Side-chain swaps in a minibinder against a Xanthobacter anti-sigma factor antagonist

Target, the anti-sigma factor antagonist from Xanthobacter (possibly one domain of it): MKIEKKSLGPDLVLVVLDGRLDIGGAAQVEPEFKAACAEAQVLLVDLSGTPFMASIGIRLLLAGAKGLHRKGGVMRLFACDPQVEKVLRATGVDQLVSIYGTRDEALAVAGVSPASPTAT

Starting binder, a 92-residue minibinder: MSRKEYVIENIREGSEVVEELIEEEDDDDDDGDDGLEDIFLILVADLITFVENMPDLAEELSDNFEEIVEESSKNKDYKKLIELYKKVLKII

The two are predicted to dock like this:
Amino acid sequence: MKIEKKSLGPDLVLVVLDGRLDIGGAAQVEPEFKAACAEAQVLLVDLSGTPFMASIGIRLLLAGAKGLHRKGGVMRLFACDPQVEKVLRATGVDQLVSIYGTRDEALAVAGVSPASPTAT
Amino acid sequence: MSRKEYVIENIREGSEVVEELIEEEDDDDDDGDDGLEDIFLILVADLITFVENMPDLAEELSDNFEEIVEESSKNKDYKKLIELYKKVLKII
């Protein structure tokens, strides 16, 4: 399992997860994932390369989302595998973490209002 | 490793985490306990994953096993979810 972190702006971080987010995968990415959550106000998570997510992986996402929420930030997921999305919705994680179909959709709503004062 | 094989492996590993979380919690019944939230998440995630990847085994447990899981999850019926989870662990 691999993780890539990209800064898209002062408060906007993109994380790309590639591989199964199971007990081994979650352990491999946890330090860098937690660091990304600590750096961001808006964290976008690309799940297009994640075909499976175990309960431990969902807990990692939720812990990161709760940490973001405590500092007024948000986590947004996009490009979920259909089974992964079903599990996230069944566990109620989608009540705290918004799920989008595409990167462009997640970027369009990346925690800014439609009338953002910092719009490019 | 096949999808069914790593699904089974991850459900078994999830059961160890659930057991550890139960042992770390005191026996007090507290509303809003974060440990219970984590237990709920594991139970529901593993049950849904089981149903999605092993429908034949789910059917052996009950004709409407998925519906029971979904209802129990919606109602946050921890007793039922634990009961269902134990049945899954015995059949896999």
């Amino acid at each position: 399992m691999k993780i890539e972190k990209k800064s898209l702006g002062p408060d906007l971080v993109l994380v790309v997860l590639d591989g199964r987010l199971d007990i081994g995968g979650a352990a491999q990415v946890e330090p860098e994932f937690k660091a990304a959550c600590a750096e961001a106000q808006v964290l976008l998570v690309d799940l297009s390369g994640t075909p499976f997510m175990a309960s431990i992986g969902i807990r990692l996402l939720l812990a990161g989302a709760k940490g973001l929420h405590r500092k007024g930030g948000v986590m947004r997921l996009f490009a979920c595998d259909p089974q992964v999305e079903k599990v996230l919705r069944a566990t109620g994680v989608d009540q705290l973490v918004s799920i989008y179909g595409t990167r462009d959709e997640a970027l369009a709503v990346a925690g800014v209002s439609p009338a953002s004062p910092t719009a490019t | 490793m096949s999808r069914k094989e790593y699904v089974i492996e991850n459900i078994r590993e999830g059961s160890e985490v659930v057991e550890e979380l139960i042992e770390e919690e005191d026996d007090d019944d507290d509303d809003g306990d974060d440990g219970l939230e984590d237990i709920f998440l594991i139970l529901v995630a593993d049950l849904i994953t089981f149903v999605e990847n092993m429908p034949d085994l789910a059917e052996e447990l009950s004709d409407n096993f998925e519906e029971i899981v979904e209802e129990s999850s919606k109602n946050k019926d921890y007793k039922k979810l634990i009961e269902l989870y134990k049945k899954v662990l015995k059949i896999i």

The site combined target loop residues (R20, D22, F52, A54) with a helical surface, where hydrophobic I23, I56, I58, L62 and V87 lay alongside S55, Q83, A90, T91 and the basic R59, K66 and K86. The binder's helix 1 faced the loops, helix 2 ran across the helical surface, and helix 4 reached target K86.

All structures and binding changes here were predicted, and none was measured. Each trial was made on the working design, meaning the best so far, and its swaps were dropped unless I say they were kept.

1. Per the modelling, A45G appeared to compromise binding badly. Binder A45, in helix 2, had rested against target S55, whereas glycine only grazed S55, V87 and T91. Losing the methyl probably left a gap, and glycine also tends to destabilize helices.

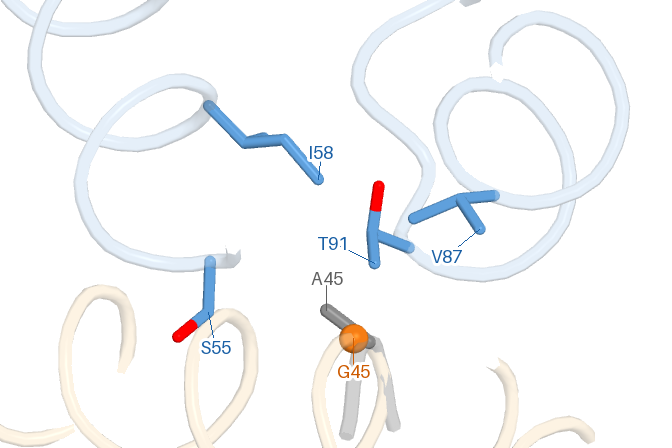
A45G near target S55, I58, V87 and T91, with the old side chain in gray, the new one in orange and target residues in blue. Dashes in these pictures mark polar contacts in a single prediction; some don't hold up in repeat predictions, and the text doesn't count them.

2. When introduced into this binder, R3H/A45N/E66D was predicted to impair binding severely. No reliable complex emerged, so the new contacts were unknown. Binder R3 had hydrogen-bonded to target Q83 and the P51 backbone, and binder E66 had formed a salt bridge with target K86. Asparagine may have been too large and polar for the spot against target S55, but it was not tested alone.

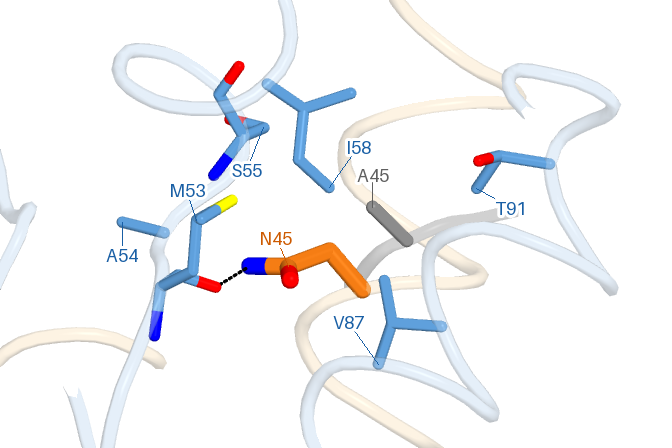
A45N with target M53, A54, S55, I58, V87 and T91.

3. In terms of predicted binding, I42L made the binder far inferior to the working design. This helix 2 position kept its contacts with target S55 and R59 and added I56. That looked harmless, and the contacts did not explain the drop.

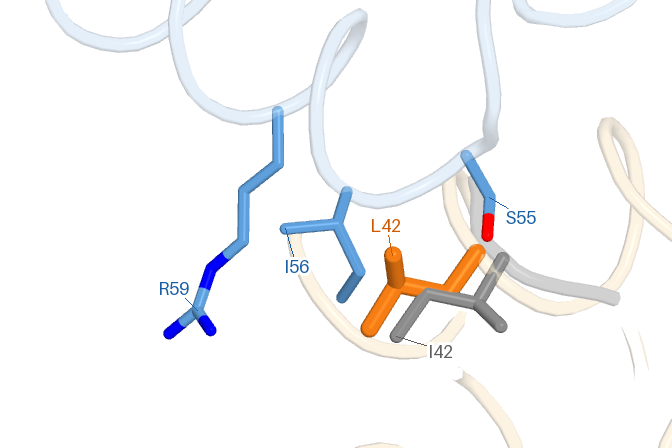
I42L beside target S55, I56 and R59.

4. Going by the prediction, S73W appeared to weaken binding greatly. The helix 4 serine had only brushed target A90. Tryptophan lay against target T91, while binder N53 lost its hydrogen bond to target Q83. The bulky ring may have nudged the binder out of position.

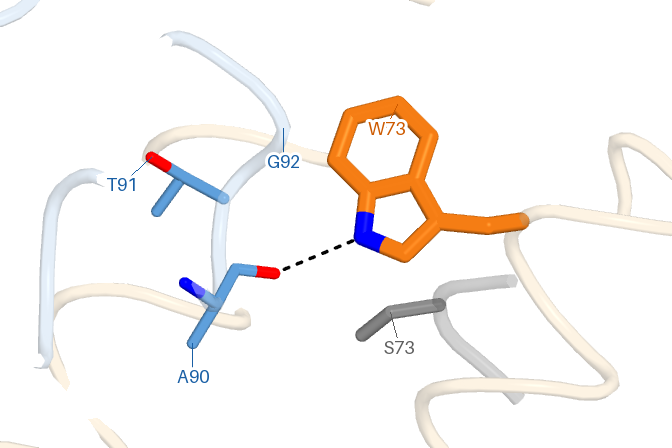
S73W near target A90, T91 and G92, with the old binder laid onto the new pose.

5. Once introduced, E52Q improved modelled binding to the target. Binder E52, in helix 2, had touched target Q83 and formed a salt bridge with K86. Glutamine gave up the bridge but stayed against Q83 and hydrogen-bonded to its backbone. An amide can donate a hydrogen bond where a carboxylate cannot, which may explain the gain. Binder N53 lost its bond to Q83 here too, so that bond was apparently dispensable. E52Q was kept.

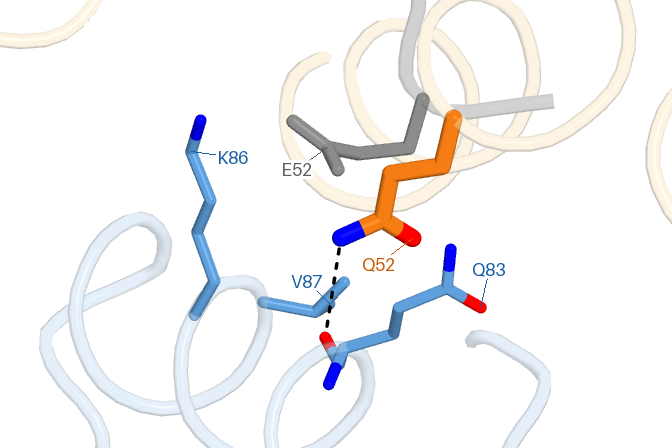
E52Q with target Q83, K86 and V87.

6. For binding the target, N10Q/F40L/I48T was predicted to leave the binder well below the working design. In helix 1, Q10 retained the asparagine's contacts with target F52, A54 and the I23 backbone, and added contact with D22. In helix 2, T48 still touched target V87, but L40 lost the phenylalanine's hold on target T91. The salt bridge from binder E70 to target K86 also went. The damage could not be assigned to one swap.

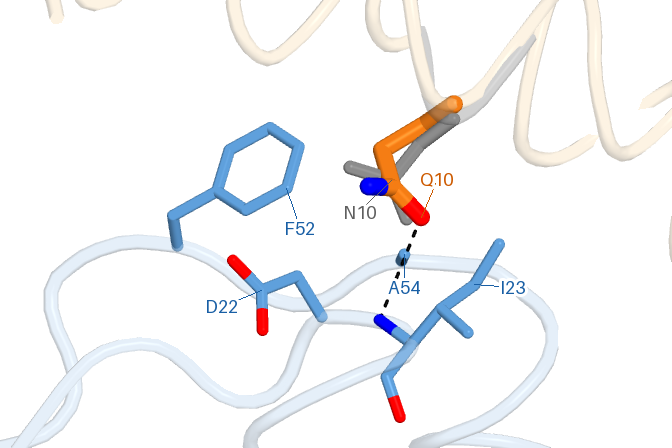
N10Q among target D22, I23, F52 and A54.

7. Per the modelling, N10Q alone appeared to compromise binding heavily. This time the glutamine touched only target F52, losing A54 and the hydrogen bond to the I23 backbone. Binder Y6 gained a hydrogen bond to target D22, while binder R3 lost its bond to the target P51 backbone. The longer amide seemingly did not settle into the asparagine's place in this setting.

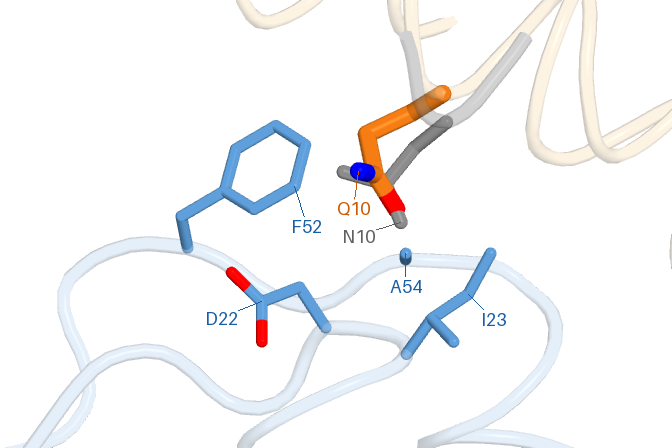
N10Q as a single swap, with target D22, I23, F52 and A54.

8. When put into the binder, N10D/E13P/I42Y was predicted to impair binding drastically. The model gave no trustworthy arrangement of the pair. Before, binder N10 and E13 had both engaged target I23, and binder I42 had touched target S55. Possible causes included proline disrupting helix 1, aspartate nearing acidic target D22, and tyrosine crowding the interface.

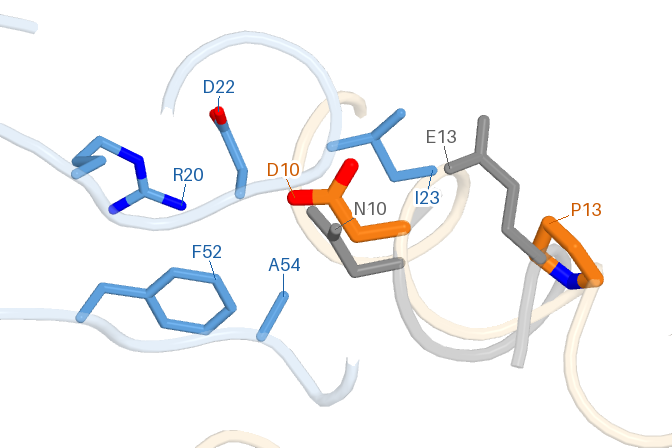
N10D and E13P near target R20, D22, I23, F52 and A54.

9. In terms of expected binding, N10Q/G14A/I42L made the binder superior to the working design. Q10 touched target D22, I23 and A54 and held the I23 backbone hydrogen bond. Binder G14 had made no lasting contact, but A14 met target I56, as did binder L42 and V17. Binder Y6 bonded to target D22, while binder R3 lost its hydrogen bonds.

N10Q and I42L had each fared badly alone, the latter before E52Q was present. Alanine may have steadied helix 1 and completed a hydrophobic cluster around target I56, but G14A was never isolated, so the credit belonged to the combination. All three swaps were kept.

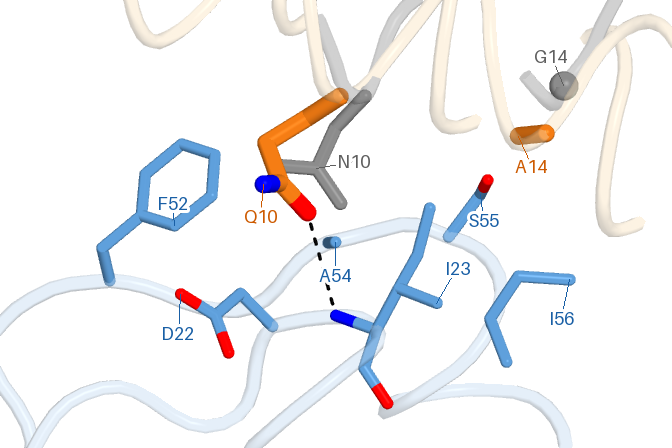
N10Q and G14A with target D22, I23, F52, A54, S55 and I56.

10. Per the prediction, I48T appeared to be about neutral. Threonine, branched like isoleucine, preserved the contacts with target V87 and A90, which may be why it was tolerated. Binder R3 regained its bond to target Q83, while binder Q10, A14 and L42 each lost some packing. The working design retained I48.

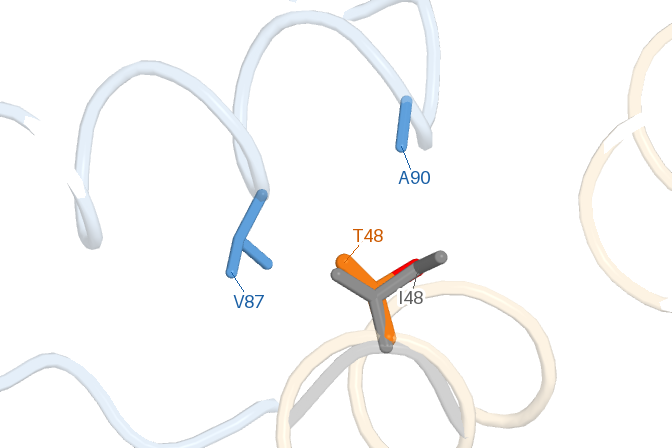
I48T beside target V87 and A90.

11. Introduced together, R3F/K4H/I92L sharply impaired computed binding. Binder R3 had sat near the like-charged target R20, and phenylalanine replaced that pairing with contact against target F52. Binder positions 4 and 92 had no stable contact before or after. Apart from binder L42 leaving target R59, the contacts offered little explanation.

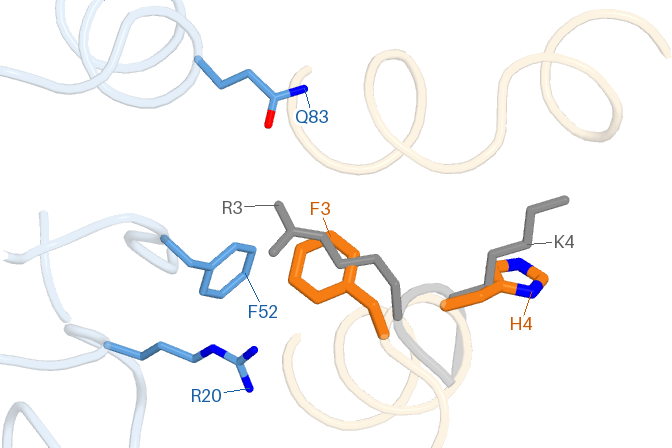
R3F and K4H near target R20, F52 and Q83.

12. As for binding the target, A14L/L21F/I48Y was predicted to make the binder much inferior to the working design. The complex could not be placed with any certainty. Binder A14 had fitted against target I56, L21 had skimmed target R59, and I48 had covered target V87 and A90. Every swap added bulk, so crowding was a plausible cause.

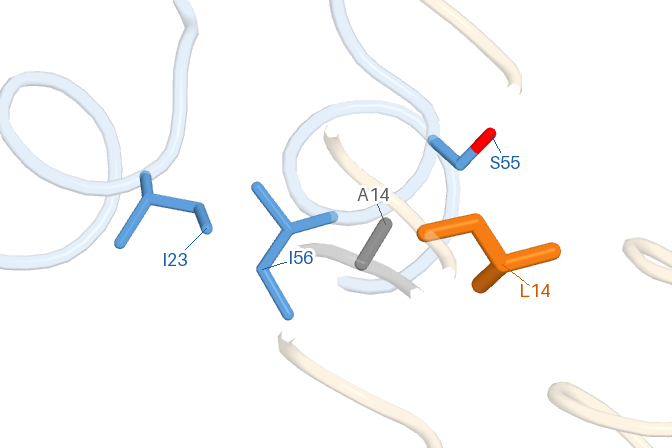
A14L with target I23, S55 and I56.

13. By the modelling, L21F/D46E/I48V appeared to reduce binding greatly. Binder D46, in helix 2, had hydrogen-bonded to target S55, and glutamate added a bond to its backbone. However, V48 no longer reached target A90, F21 made no lasting contact, and binder Q10 moved from target D22 and I23 to F52. The extra hydrogen bond perhaps could not offset that shift in helix 1.

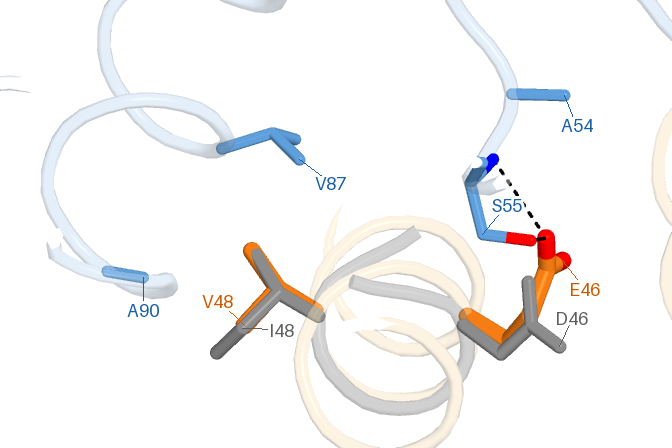
I48V and D46E with target A54, S55, V87 and A90.

14. When introduced alone, L41F was predicted to impair binding severely. The helix 2 leucine had nestled among target I58, R59, L62 and T91. Phenylalanine kept L62 and T91 and reached G92, but lost I58 and R59. The flat, larger ring probably could not sit in a hollow that suited leucine.

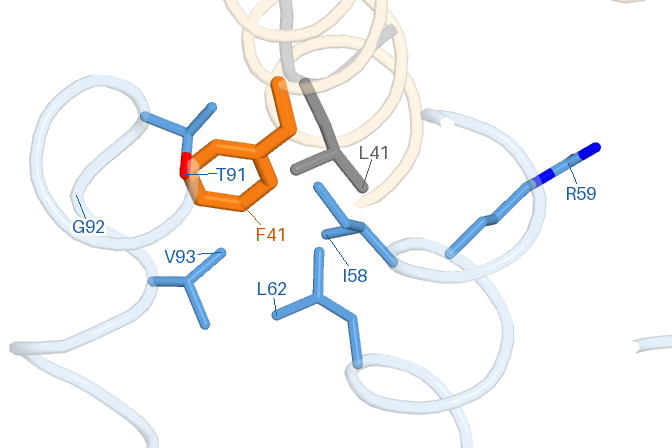
L41F among target I58, R59, L62, T91, G92 and V93.

15. In predicted binding, Y6W/E13K/D46T left the binder far behind the working design. No dependable binding mode was found. Binder Y6 had lain against target R20, D22 and F52, hydrogen-bonding to D22, while binder E13 touched target I23 and binder D46 bonded to target S55. Removing the tyrosine hydroxyl, reversing a charge or replacing the aspartate could each have contributed.

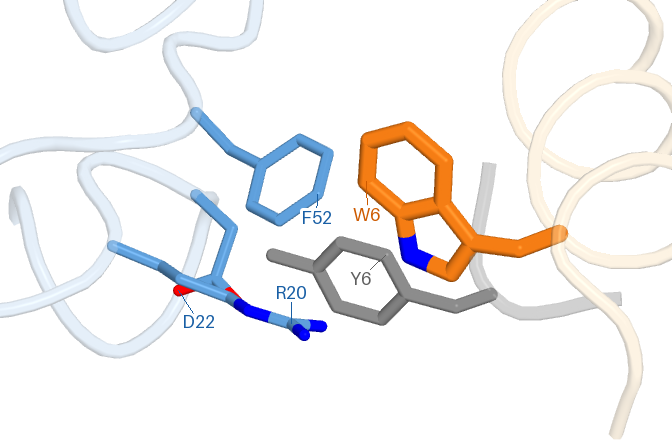
Y6W near target R20, D22 and F52.

16. Per the model, D38W/F40L/L42Q appeared to compromise binding badly. In helix 2, W38 leaned on target R59 but could not reproduce the aspartate's salt bridge. L40 again failed to hold target T91, and Q42 kept target S55 while losing I56 and R59. Binder Y6, V7 and Q10 also lost loop contacts. Charge pairing and hydrophobic cover went together, so either may have mattered.

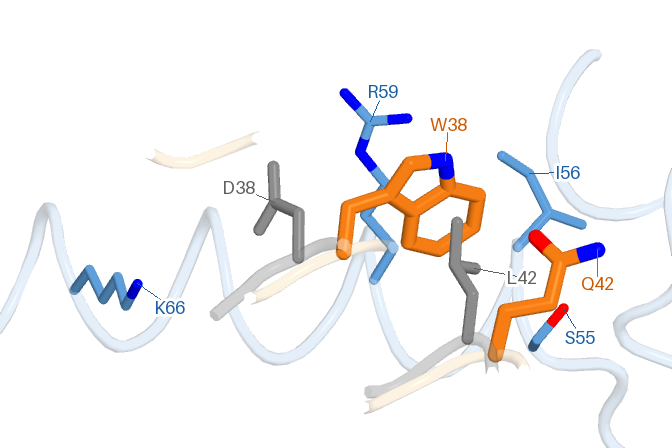
D38W and L42Q with target S55, I56, R59 and K66.

17. Placed in this binder, R3Q/Y6F/L21I greatly impaired modelled binding. Q3 removed the like-charge pairing with target R20 but hardly reached target F52, and I21 had no stable contact. F6 retained only target R20, losing F52 and the D22 hydrogen bond. Binder Q10 also left target D22, and binder A14 left target I56. This suggested, without isolating it, that the tyrosine hydroxyl helped position helix 1.

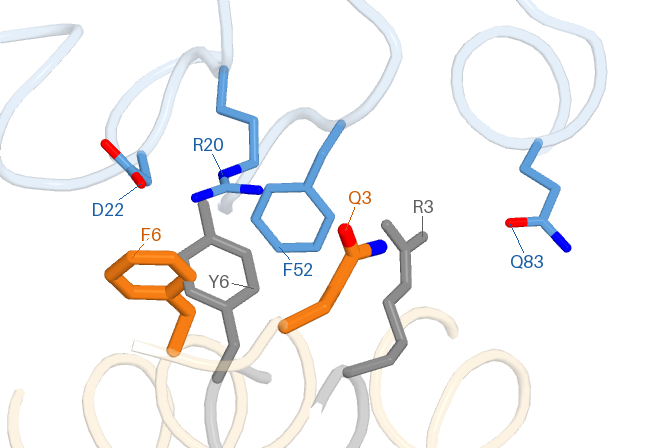
Y6F and R3Q near target R20, D22, F52 and Q83.

18. In terms of expected binding, E13D/L42Y/E66Q made the binder far inferior to the working design. The shorter D13 lost target I23, Y42 touched only target S55, and uncharged Q66 gave up the salt bridge with target K86. Binder Q10 and A14 also let go of target I23 and I56, respectively. Uncovering those two isoleucines may have accounted for part of the loss.

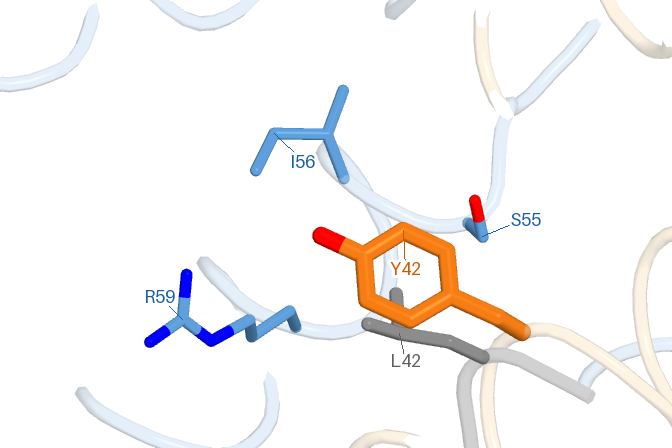
L42Y beside target S55, I56 and R59.

19. Per the prediction, Q10M/V17E/L41T appeared to weaken binding greatly. M10 touched target D22 and F52 but lacked the amide that had bonded to the I23 backbone. E17 traded contact with target I56 for a salt bridge to R59, while binder D38 lost its own bridge to that arginine. T41 kept target I58 and T91 but lost R59 and L62, and was probably too small for the hollow.

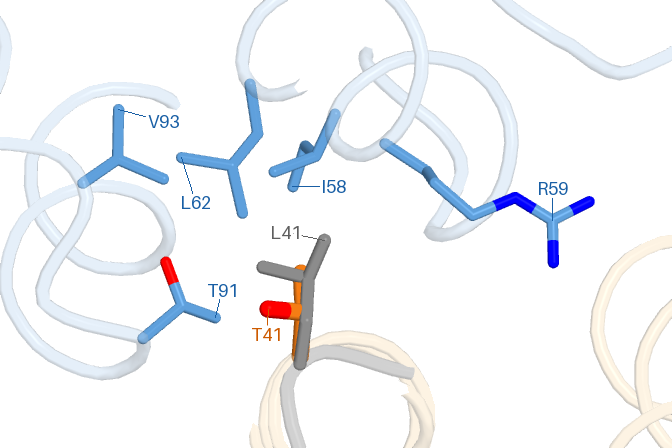
L41T among target I58, R59, L62, T91 and V93.

The best design overall came from trial 9 and carried N10Q/G14A/I42L/E52Q. It was predicted to bind better than the start, with a confidently modelled interface.

Final sequence: MSRKEYVIEQIREASEVVEELIEEEDDDDDDGDDGLEDIFLLLVADLITFVQNMPDLAEELSDNFEEIVEESSKNKDYKKLIELYKKVLKII

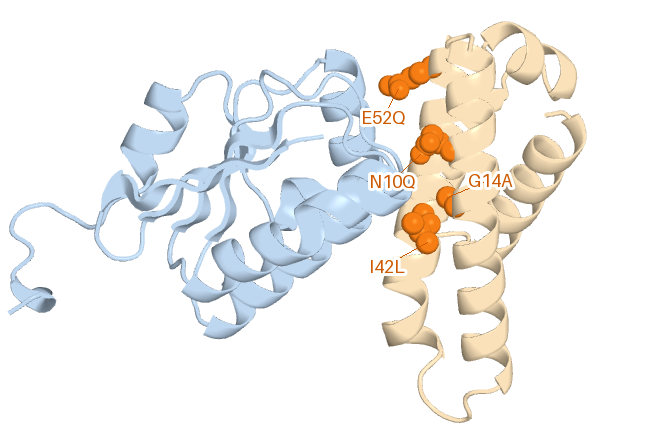
The final complex, with the target in pale blue, the binder in pale orange and the side chains that differ from the start as orange spheres.

For this target, the predictions favored a close-fitting hydrophobic core on binder helix 2. The single swaps supported leucine at 41 against target I58, R59, L62 and T91, and alanine at 45 against target S55. Binder position 48 accepted isoleucine or threonine over target V87 and A90. At binder position 52, a neutral amide bonding to the target Q83 backbone was preferred to an acid.

The predictions also favored binder Q10, A14 and L42 as a set, with the amide bonding to the target I23 backbone and the other two joining binder V17 around target I56. Evidence for the rest came only from combined swaps. It pointed to keeping binder Y6 at target D22, E13 at target I23, F40 at target T91 and D46 at target S55, along with the acidic D38 and E66 opposite target R59 and K86.

The changes to avoid, on these predictions, were glycine at binder position 45, phenylalanine at 41, tryptophan at 73, and N10Q or I42L on its own. An added contact was a poor guide to predicted binding unless the neighboring side chains kept their places too.